# Recognition of a RelE/ParE Family Toxin by an Antibody Fv

The target was a RelE/ParE family toxin from a type II toxin-antitoxin system of an unclassified Zunongwangia, possibly one domain of a larger protein. The site lay mainly on two helices that mixed hydrophobic and charged side chains, with a strand and the N-terminus alongside.

Target sequence: MAFKILITTEAKVDIAEGVEWYEDKSAGLGEKFLQDLDLQLNYISRFPEHFQTRDTGFREIGLDKFPYVIVYVFKSNNVIILAVFNTYQDPTKKP

Starting Fv: VH: EVQLLESGGGLVQPGGSLRLSCAASGLNFVGSENTWVRQAPGKGLEWVSGIDSSSGDTYYADSVKGRFTISRDNSKNTLYLQMNSLRAEDTAVYYCAKGYIALLGLAYWGQGTLVTVSS VL: DIQMTQSPSSLSASVGDRVTITCRSSQGIGSELAWYQQKPEKAPQSLIYATRYRFSGVPSRFSGSGSGTDFTLTISNLQPEDFATYYCQQDYDDPLTFGGGTKVEIK

This is the structural model for those sequences.
Amino acid sequence: MAFKILITTEAKVDIAEGVEWYEDKSAGLGEKFLQDLDLQLNYISRFPEHFQTRDTGFREIGLDKFPYVIVYVFKSNNVIILAVFNTYQDPTKKP
Amino acid sequence: EVQLLESGGGLVQPGGSLRLSCAASGLNFVGSENTWVRQAPGKGLEWVSGIDSSSGDTYYADSVKGRFTISRDNSKNTLYLQMNSLRAEDTAVYYCAKGYIALLGLAYWGQGTLVTVSS
Amino acid sequence: DIQMTQSPSSLSASVGDRVTITCRSSQGIGSELAWYQQKPEKAPQSLIYATRYRFSGVPSRFSGSGSGTDFTLTISNLQPEDFATYYCQQDYDDPLTFGGGTKVEIK
Repeated sequence: MAFKILITTEAKVDIAEGVEWYEDKSAGLGEKFLQDLDLQLNYISRFPEHFQTRDTGFREIGLDKFPYVIVYVFKSNNVIILAVFNTYQDPTKKP
Repeated sequence: EVQLLESGGGLVQPGGSLRLSCAASGLNFVGSENTWVRQAPGKGLEWVSGIDSSSGDTYYADSVKGRFTISRDNSKNTLYLQMNSLRAEDTAVYYCAKGYIALLGLAYWGQGTLVTVSS
Repeated sequence: DIQMTQSPSSLSASVGDRVTITCRSSQGIGSELAWYQQKPEKAPQSLIYATRYRFSGVPSRFSGSGSGTDFTLTISNLQPEDFATYYCQQDYDDPLTFGGGTKVEIK
């Protein structure tokens, strides 16, 4: 049993930019980034409340092999992806 | 290496039934986007059915709604298409395809299985 | 349902040519558009996702552009292995509909 994933337009842009960044570094690396992302999305679709809410009121899950976090909320039985944020970026750009 | 393998196609009379299977191997994601796409001889690609891997919601083309049922067995990593009340216009090669949850296109395709509906 | 209209339905070209294929959606789909290549009697192969990003292993002579309702696949320096049928697909909303296809043939 898994809850529905809803991805905001902003998060979709984050994902596309991440894929492009890694594909520019090495052919096929964008695909590996996307595979890691999907692994984490699948996890929070099953266990959306496993990770505590942070001071922002949002939850986070980190990627396994890449320095990114998925910022999300669990609301009305939906997992809503707000951002996919590079942890080396300025933290003030996070939602 | 990711592979998708369809099976269950064949020759069937109008009004008959078939169940197609798509076994996946080499995938590390449970719940990736799961789709059946068909291609009638000499024609283009037609989306038939999909299942949202996270919610389990199912979707159907109008041409098959009420006759076809998509399902998935996560323990077997296998996608199914139950086809009932088959018609001549259902004759096609049926492909299984998978995308990412992030909806960035269909990344993986099977080789297809032929369904022929003929008297 | 979102309707996808490809043009042209077929074209003839020579090795080395630049060809352009267009895809138009019946409503805005942002950048959620994929392209696939299919050779006769073979399964489709994934080419472009999210309008412009190549799948792994796709040669750089393939490029995509567009947004909203109007999208383009461009093949520069056409090679013998590029003679195939090309399909667009919107990945914005179910059902994930395909364009009618564009057959690229040897002149």

Every structure and binding outcome described here came from a prediction model, and none was measured. Antibody residues are marked HC (heavy chain) or LC (light chain) and numbered sequentially along each chain; unmarked residues belong to the target.

In the starting model, HC Tyr100, HC Ile101 and HC Tyr108 of CDR-H3 lay along the helix running from Glu31 to Asn42, while the light chain faced Lys12, Ala16 and Glu20. Each design was built on, and compared with, the best one so far, called the working design.

## 1. HC S54Y + HC L104Y + LC Y53H

HC Ser54 in CDR-H2 grazed the target's N-terminus and Ser45, HC Leu104 in CDR-H3 had no stable contact, and LC Tyr53 in CDR-L2 rested on Ala16 and Glu20. Computed binding went down, and the starting Fv was retained.

HC Tyr54 reached Ile5 and Leu41, HC Tyr104 met Ala16, and LC His53 lay against Val19, Glu20 and Glu23. However, the pose shifted, and HC Ile101 lost Ile5, Asn42 and its backbone hydrogen bond with Asp38. The added bulk may have displaced it.

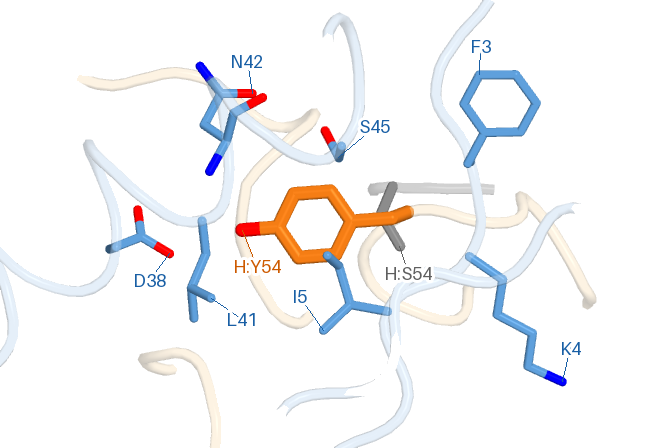
HC S54Y near target Ile5, Leu41 and Ser45, with the old side chain gray, the new one orange and target residues blue. Only one of the repeated predictions is pictured each time, with dashes for its possible hydrogen bonds; the text counts only contacts that most of the models share.

## 2. HC L103I

HC Leu103, in CDR-H3, had no lasting contact with the target. Its replacement was predicted to improve binding, and this became the working design.

HC Ile103 packed against Leu34. The two isomers are similarly hydrophobic, so shape was the likely cause: branching at the β-carbon places bulk nearer the backbone.

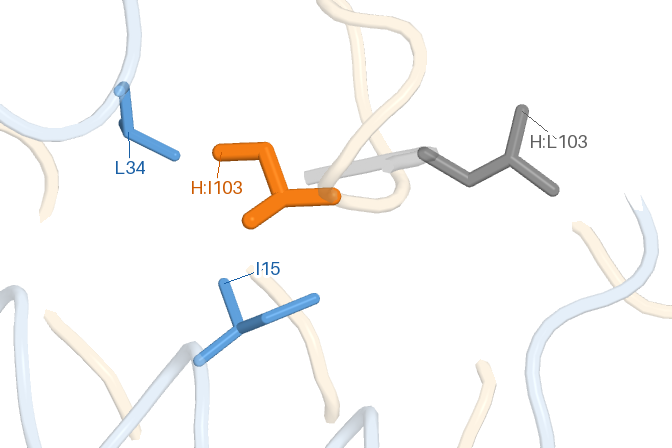
HC L103I with target Ile15 and Leu34.

## 3. HC F29Y + HC S54Y

HC Phe29 in CDR-H1 had no stable partner, and HC Ser54 only brushed the N-terminus and Ser45. The design ranked much lower and was discarded.

HC Tyr29 engaged Gln35 and Asp38. HC Tyr54 contacted Ile5, Ile7 and Leu41 and hydrogen-bonded to Asp38 and the Ile5 backbone. The pose moved again, and HC Ile101 lost Ile5 and its Asp38 hydrogen bond. Tyrosine at HC position 54 may have competed with CDR-H3 for this surface, although it was never tested alone.

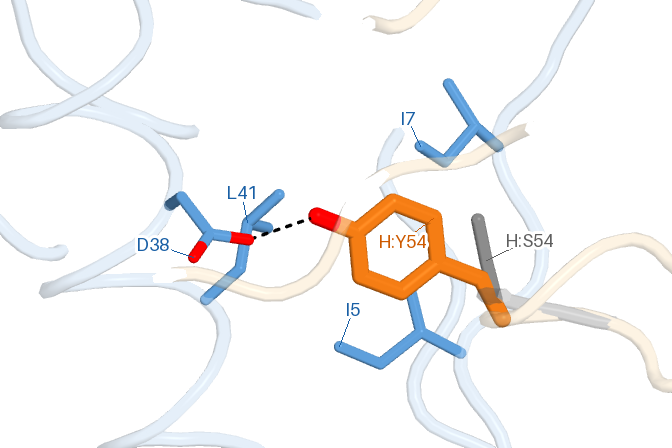
HC S54Y with target Ile5, Ile7, Asp38 and Leu41, the old binder superposed on the new pose.

## 4. HC S54I + LC E32D

HC Ser54 again had only glancing contacts, while LC Glu32 in CDR-L1 formed a salt bridge with Lys12. Computed binding went up, and both mutations were carried forward.

HC Ile54 settled against Ala2 and Ser45, whereas the shorter LC Asp32 had no steady contact in this model. Isoleucine may have filled the edge of the site without crowding CDR-H3, but the two contributions could not be separated here.

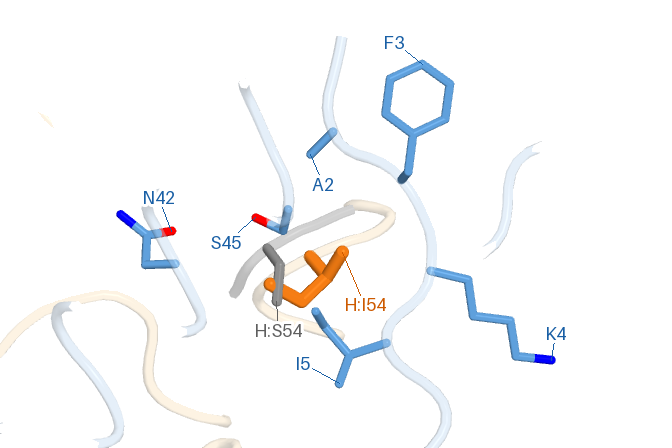
HC S54I with target Ala2, Ile5 and Ser45.

## 5. LC S31I

LC Ser31, in CDR-L1, made no persistent contact. The predicted effect was neutral, and the mutation was not kept.

LC Ile31 packed on Thr9, and salt bridges appeared from LC Asp32 to Lys12 and from LC Arg52 to Glu17. LC Gly57 lost a backbone hydrogen bond with Glu23, so gains and losses may have cancelled.

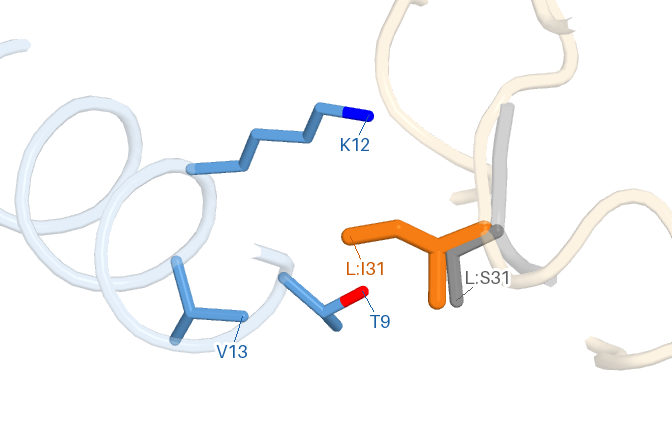
LC S31I with target Thr9, Lys12 and Val13, the old binder superposed on the new pose.

## 6. HC D52N

HC Asp52, in CDR-H2, had no steady contact with the toxin. Its conversion to the amide was predicted to impair binding and was rejected.

HC Asn52 found no partner either, so the contacts did not explain the result.

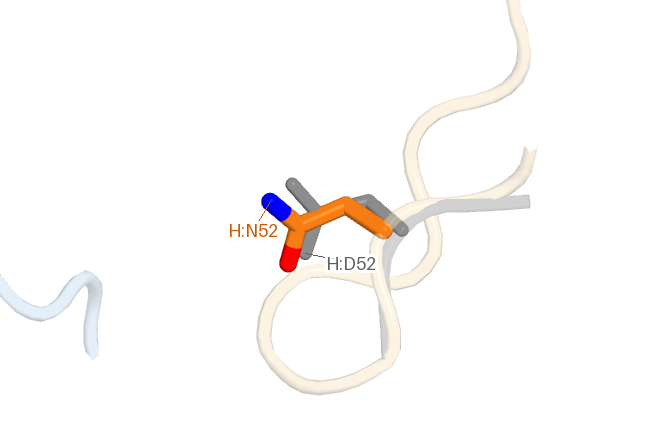
HC D52N, with no target residue close enough to be drawn.

## 7. HC I103G

HC Ile103 packed against Leu34. With glycine there the design ranked lower, so isoleucine stayed.

HC Gly103 barely reached Lys12. The pose shifted, HC Phe29 moved onto Leu34, Gln35 and Asp38, and HC Tyr100 left the latter two. Removing the side chain probably cost hydrophobic packing and loosened the loop.

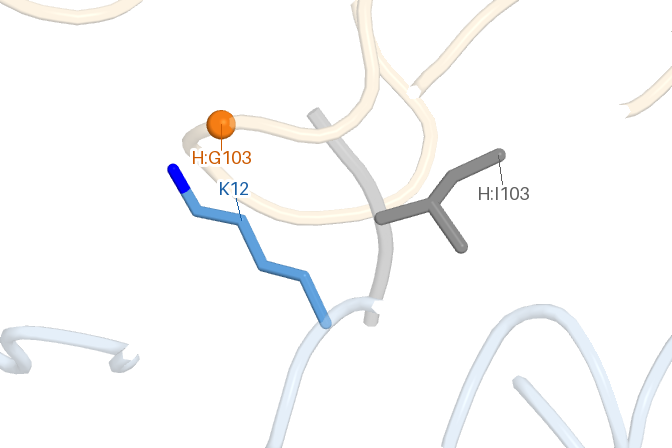
HC I103G with target Lys12, the old binder superposed on the new pose.

## 8. LC G30K + LC S31I + LC D93S

Neither LC Gly30 and LC Ser31 in CDR-L1 nor LC Asp93 in CDR-L3 had a stable contact. The predicted effect was positive, and all three mutations entered the working design.

LC Ile31 packed on Thr9, LC Lys30 grazed it, and LC Ser93 remained unengaged. HC Phe29 and the HC Val30 backbone gained contacts around Asp38, while HC Tyr100 and HC Ala102 gave some up. Since LC S31I alone had been neutral, the gain presumably needed one or both companions. These made the Fv more positive, which may have suited the acidic site.

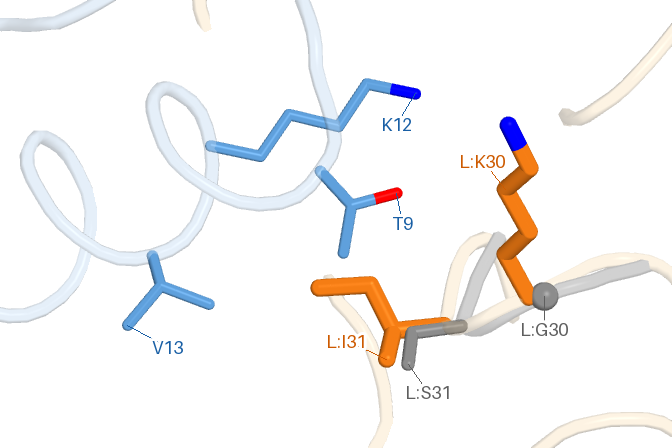
LC S31I and LC G30K with target Thr9, Lys12 and Val13, the old binder superposed on the new pose.

## 9. HC I101P + HC Y108F + LC D32N

HC Ile101 packed on Ile5, Asp38 and Leu41, and its backbone hydrogen-bonded to Asp38. HC Tyr108 hydrogen-bonded to Glu31, and LC Asp32 now paired with Lys12. Computed binding went down sharply, and the set was dropped.

HC Pro101 only skimmed Ile7, the other two residues lost contact, and the pose changed. Proline lacks a backbone NH, phenylalanine a hydroxyl and asparagine a charge, so each could have contributed.

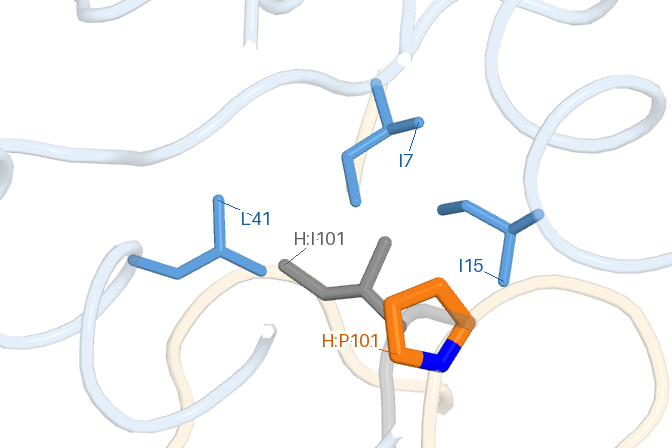
HC I101P with target Ile7, Ile15 and Leu41, the old binder superposed on the new pose.

## 10. LC D32E

LC Asp32 lay against Lys12 and formed a salt bridge with it. Restoring glutamate was predicted to impair binding, so aspartate remained.

LC Glu32 kept both interactions, but HC Ile54 lost Ala2 while HC Tyr100 regained Asp38. The extra methylene may have altered how the Fv sat, suggesting that length mattered as well as charge.

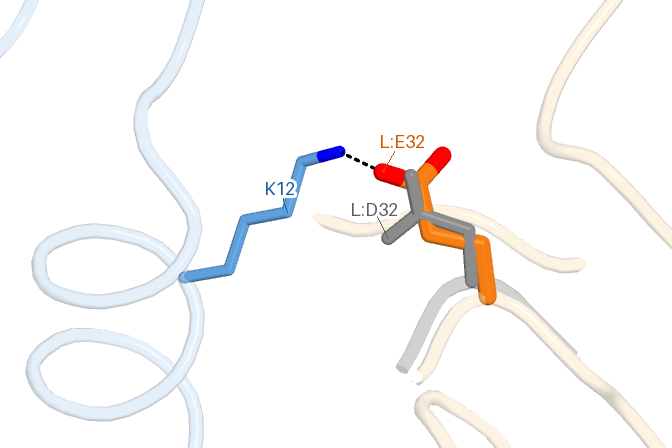
LC D32E with target Lys12.

## 11. HC F29P + HC I103S + LC Y53R

HC Phe29 covered Gln35 and Asp38, and HC Ile103 met Leu34. LC Tyr53 lay on Ala16 and Glu17, hydrogen-bonding to the latter. This design ranked far lower and was set aside.

HC Pro29 and HC Ser103 had no stable contacts, and the CDR-H1 backbone released Asp38. LC Arg53 formed salt bridges with Glu17 and Glu20, but LC Arg52 lost its own with Glu17. The new ion pairs apparently could not offset the lost packing and hydrogen bonds.

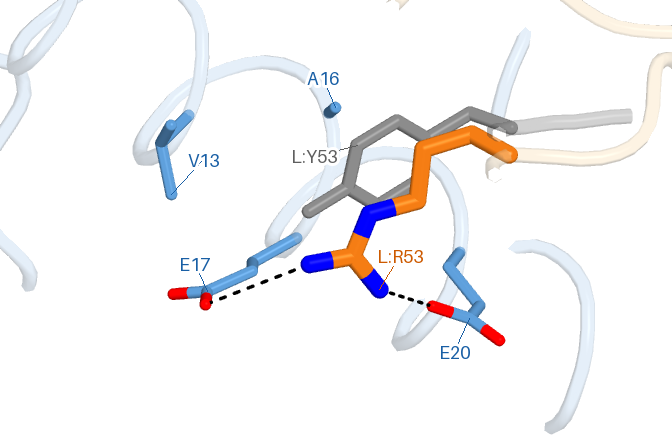
LC Y53R with target Ala16, Glu17 and Glu20.

## 12. HC G31Y + LC I31L + LC Y53T

The HC Gly31 backbone hydrogen-bonded to Asp38, LC Ile31 touched Thr9, and LC Tyr53 engaged Ala16 and Glu17. The predicted effect was strongly negative, and the working design stood.

HC Tyr31 reached Leu39 and Asn42, but CDR-H1 lost its hold on Asp38. LC Leu31 left Thr9, and LC Thr53 met Ala16 and Glu20 without bonding to Glu17. Disruption on both chains probably added up.

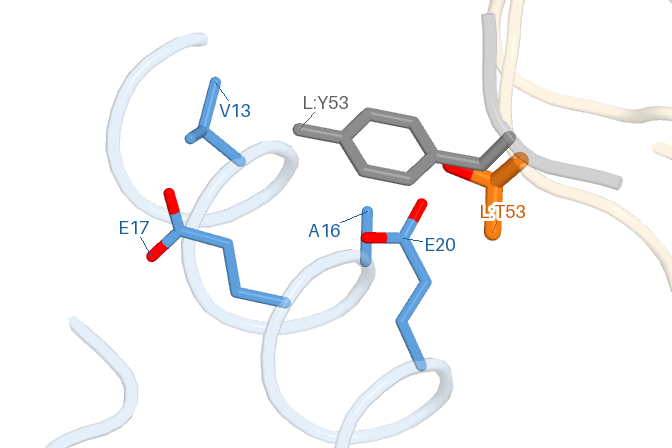
LC Y53T with target Ala16, Glu17 and Glu20.

## 13. HC N28D + HC S53G

HC Asn28 in CDR-H1 hydrogen-bonded to Gln35, while HC Ser53 in CDR-H2 had no steady partner. Computed binding was essentially unchanged, and neither mutation was adopted.

Neither new residue held a contact. Asp38 exchanged its backbone hydrogen bonds with CDR-H1 for one with HC Ala102, which may have compensated. The Gln35 bond appeared dispensable.

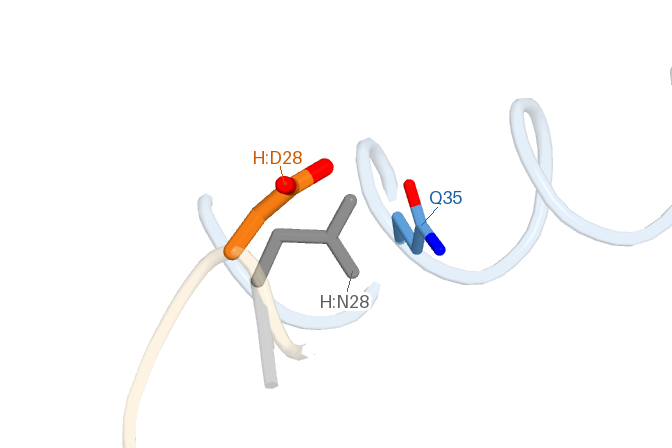
HC N28D with target Gln35.

## 14. HC G31V

HC Gly31 bonded to Asp38 through its backbone. The valine design ranked about level, so glycine was retained.

HC Val31 barely met Asp38, and HC Phe29 and HC Val30 also lost it, but HC Tyr100 and HC Ala102 took over. CDR-H3 seemed able to stand in for CDR-H1 here.

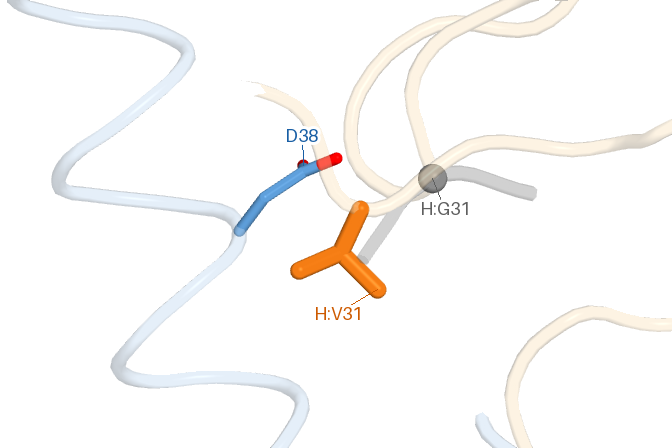
HC G31V with target Asp38.

## 15. HC V30R + LC I31M + LC D32W

HC Val30 packed on Asn42, with a backbone hydrogen bond to Asp38. LC Ile31 touched Thr9, and LC Asp32 paired with Lys12. The combination was predicted to impair binding severely and was not kept.

HC Arg30 only grazed Asn42, LC Met31 moved to Val13, and LC Trp32 lay on Thr9 and Lys12 without a salt bridge. CDR-H1 also lost contacts with Gln35 and Asp38. The larger side chains probably fitted poorly, though none was tested singly.

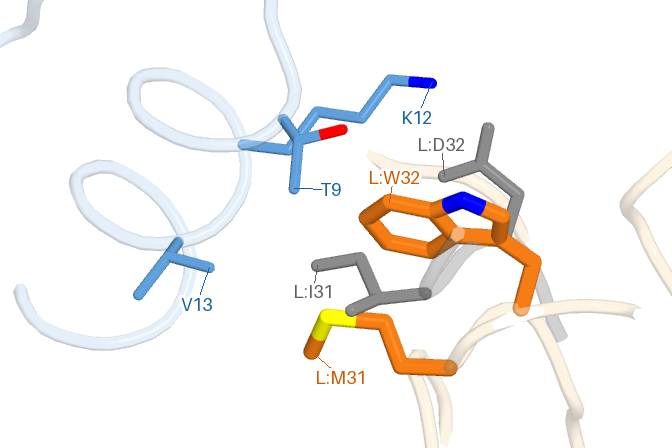
LC D32W and LC I31M with target Thr9, Lys12 and Val13.

## What the target asked of a binder

The best overall was design 8, carrying HC S54I + HC L103I + LC G30K + LC S31I + LC E32D + LC D93S. It ranked far above the starting Fv, and its interface was predicted with confidence.

Final Fv: VH: EVQLLESGGGLVQPGGSLRLSCAASGLNFVGSENTWVRQAPGKGLEWVSGIDSISGDTYYADSVKGRFTISRDNSKNTLYLQMNSLRAEDTAVYYCAKGYIAILGLAYWGQGTLVTVSS VL: DIQMTQSPSSLSASVGDRVTITCRSSQGIKIDLAWYQQKPEKAPQSLIYATRYRFSGVPSRFSGSGSGTDFTLTISNLQPEDFATYYCQQDYSDPLTFGGGTKVEIK

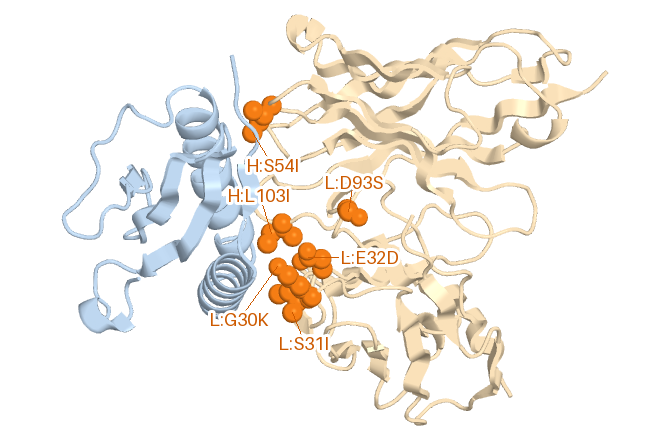
The final complex, with the target pale blue, the binder pale orange and side chains that differ from the start as orange spheres.

The predictions favored an aliphatic center in CDR-H3, with HC Ile101 on Ile5 and Leu41, HC Ala102 on Ile15 and Leu37, and HC Ile103 on Leu34. Single mutations supported the last directly, as isoleucine outranked both leucine and glycine. Around this center, HC Tyr100 and HC Tyr108 hydrogen-bonded to Glu31, and Asp38 took backbone hydrogen bonds from CDR-H3 and CDR-H1. HC Phe29 covered Gln35 and Asp38, and HC Ile54 met Ala2 and Ser45.

On the light chain, the models favored a short acid at LC position 32 for Lys12 and retained LC Arg52 and LC Tyr53 against Glu17. They also preferred HC Asp52 to asparagine despite its lack of contacts.

The changes to avoid, on evidence from combined mutations only, were tyrosine at HC position 54, proline at HC positions 29 and 101, replacement of LC Tyr53 and loss of the charge at LC position 32. Additional contacts did not reliably raise computed binding, particularly when they displaced HC Ile101.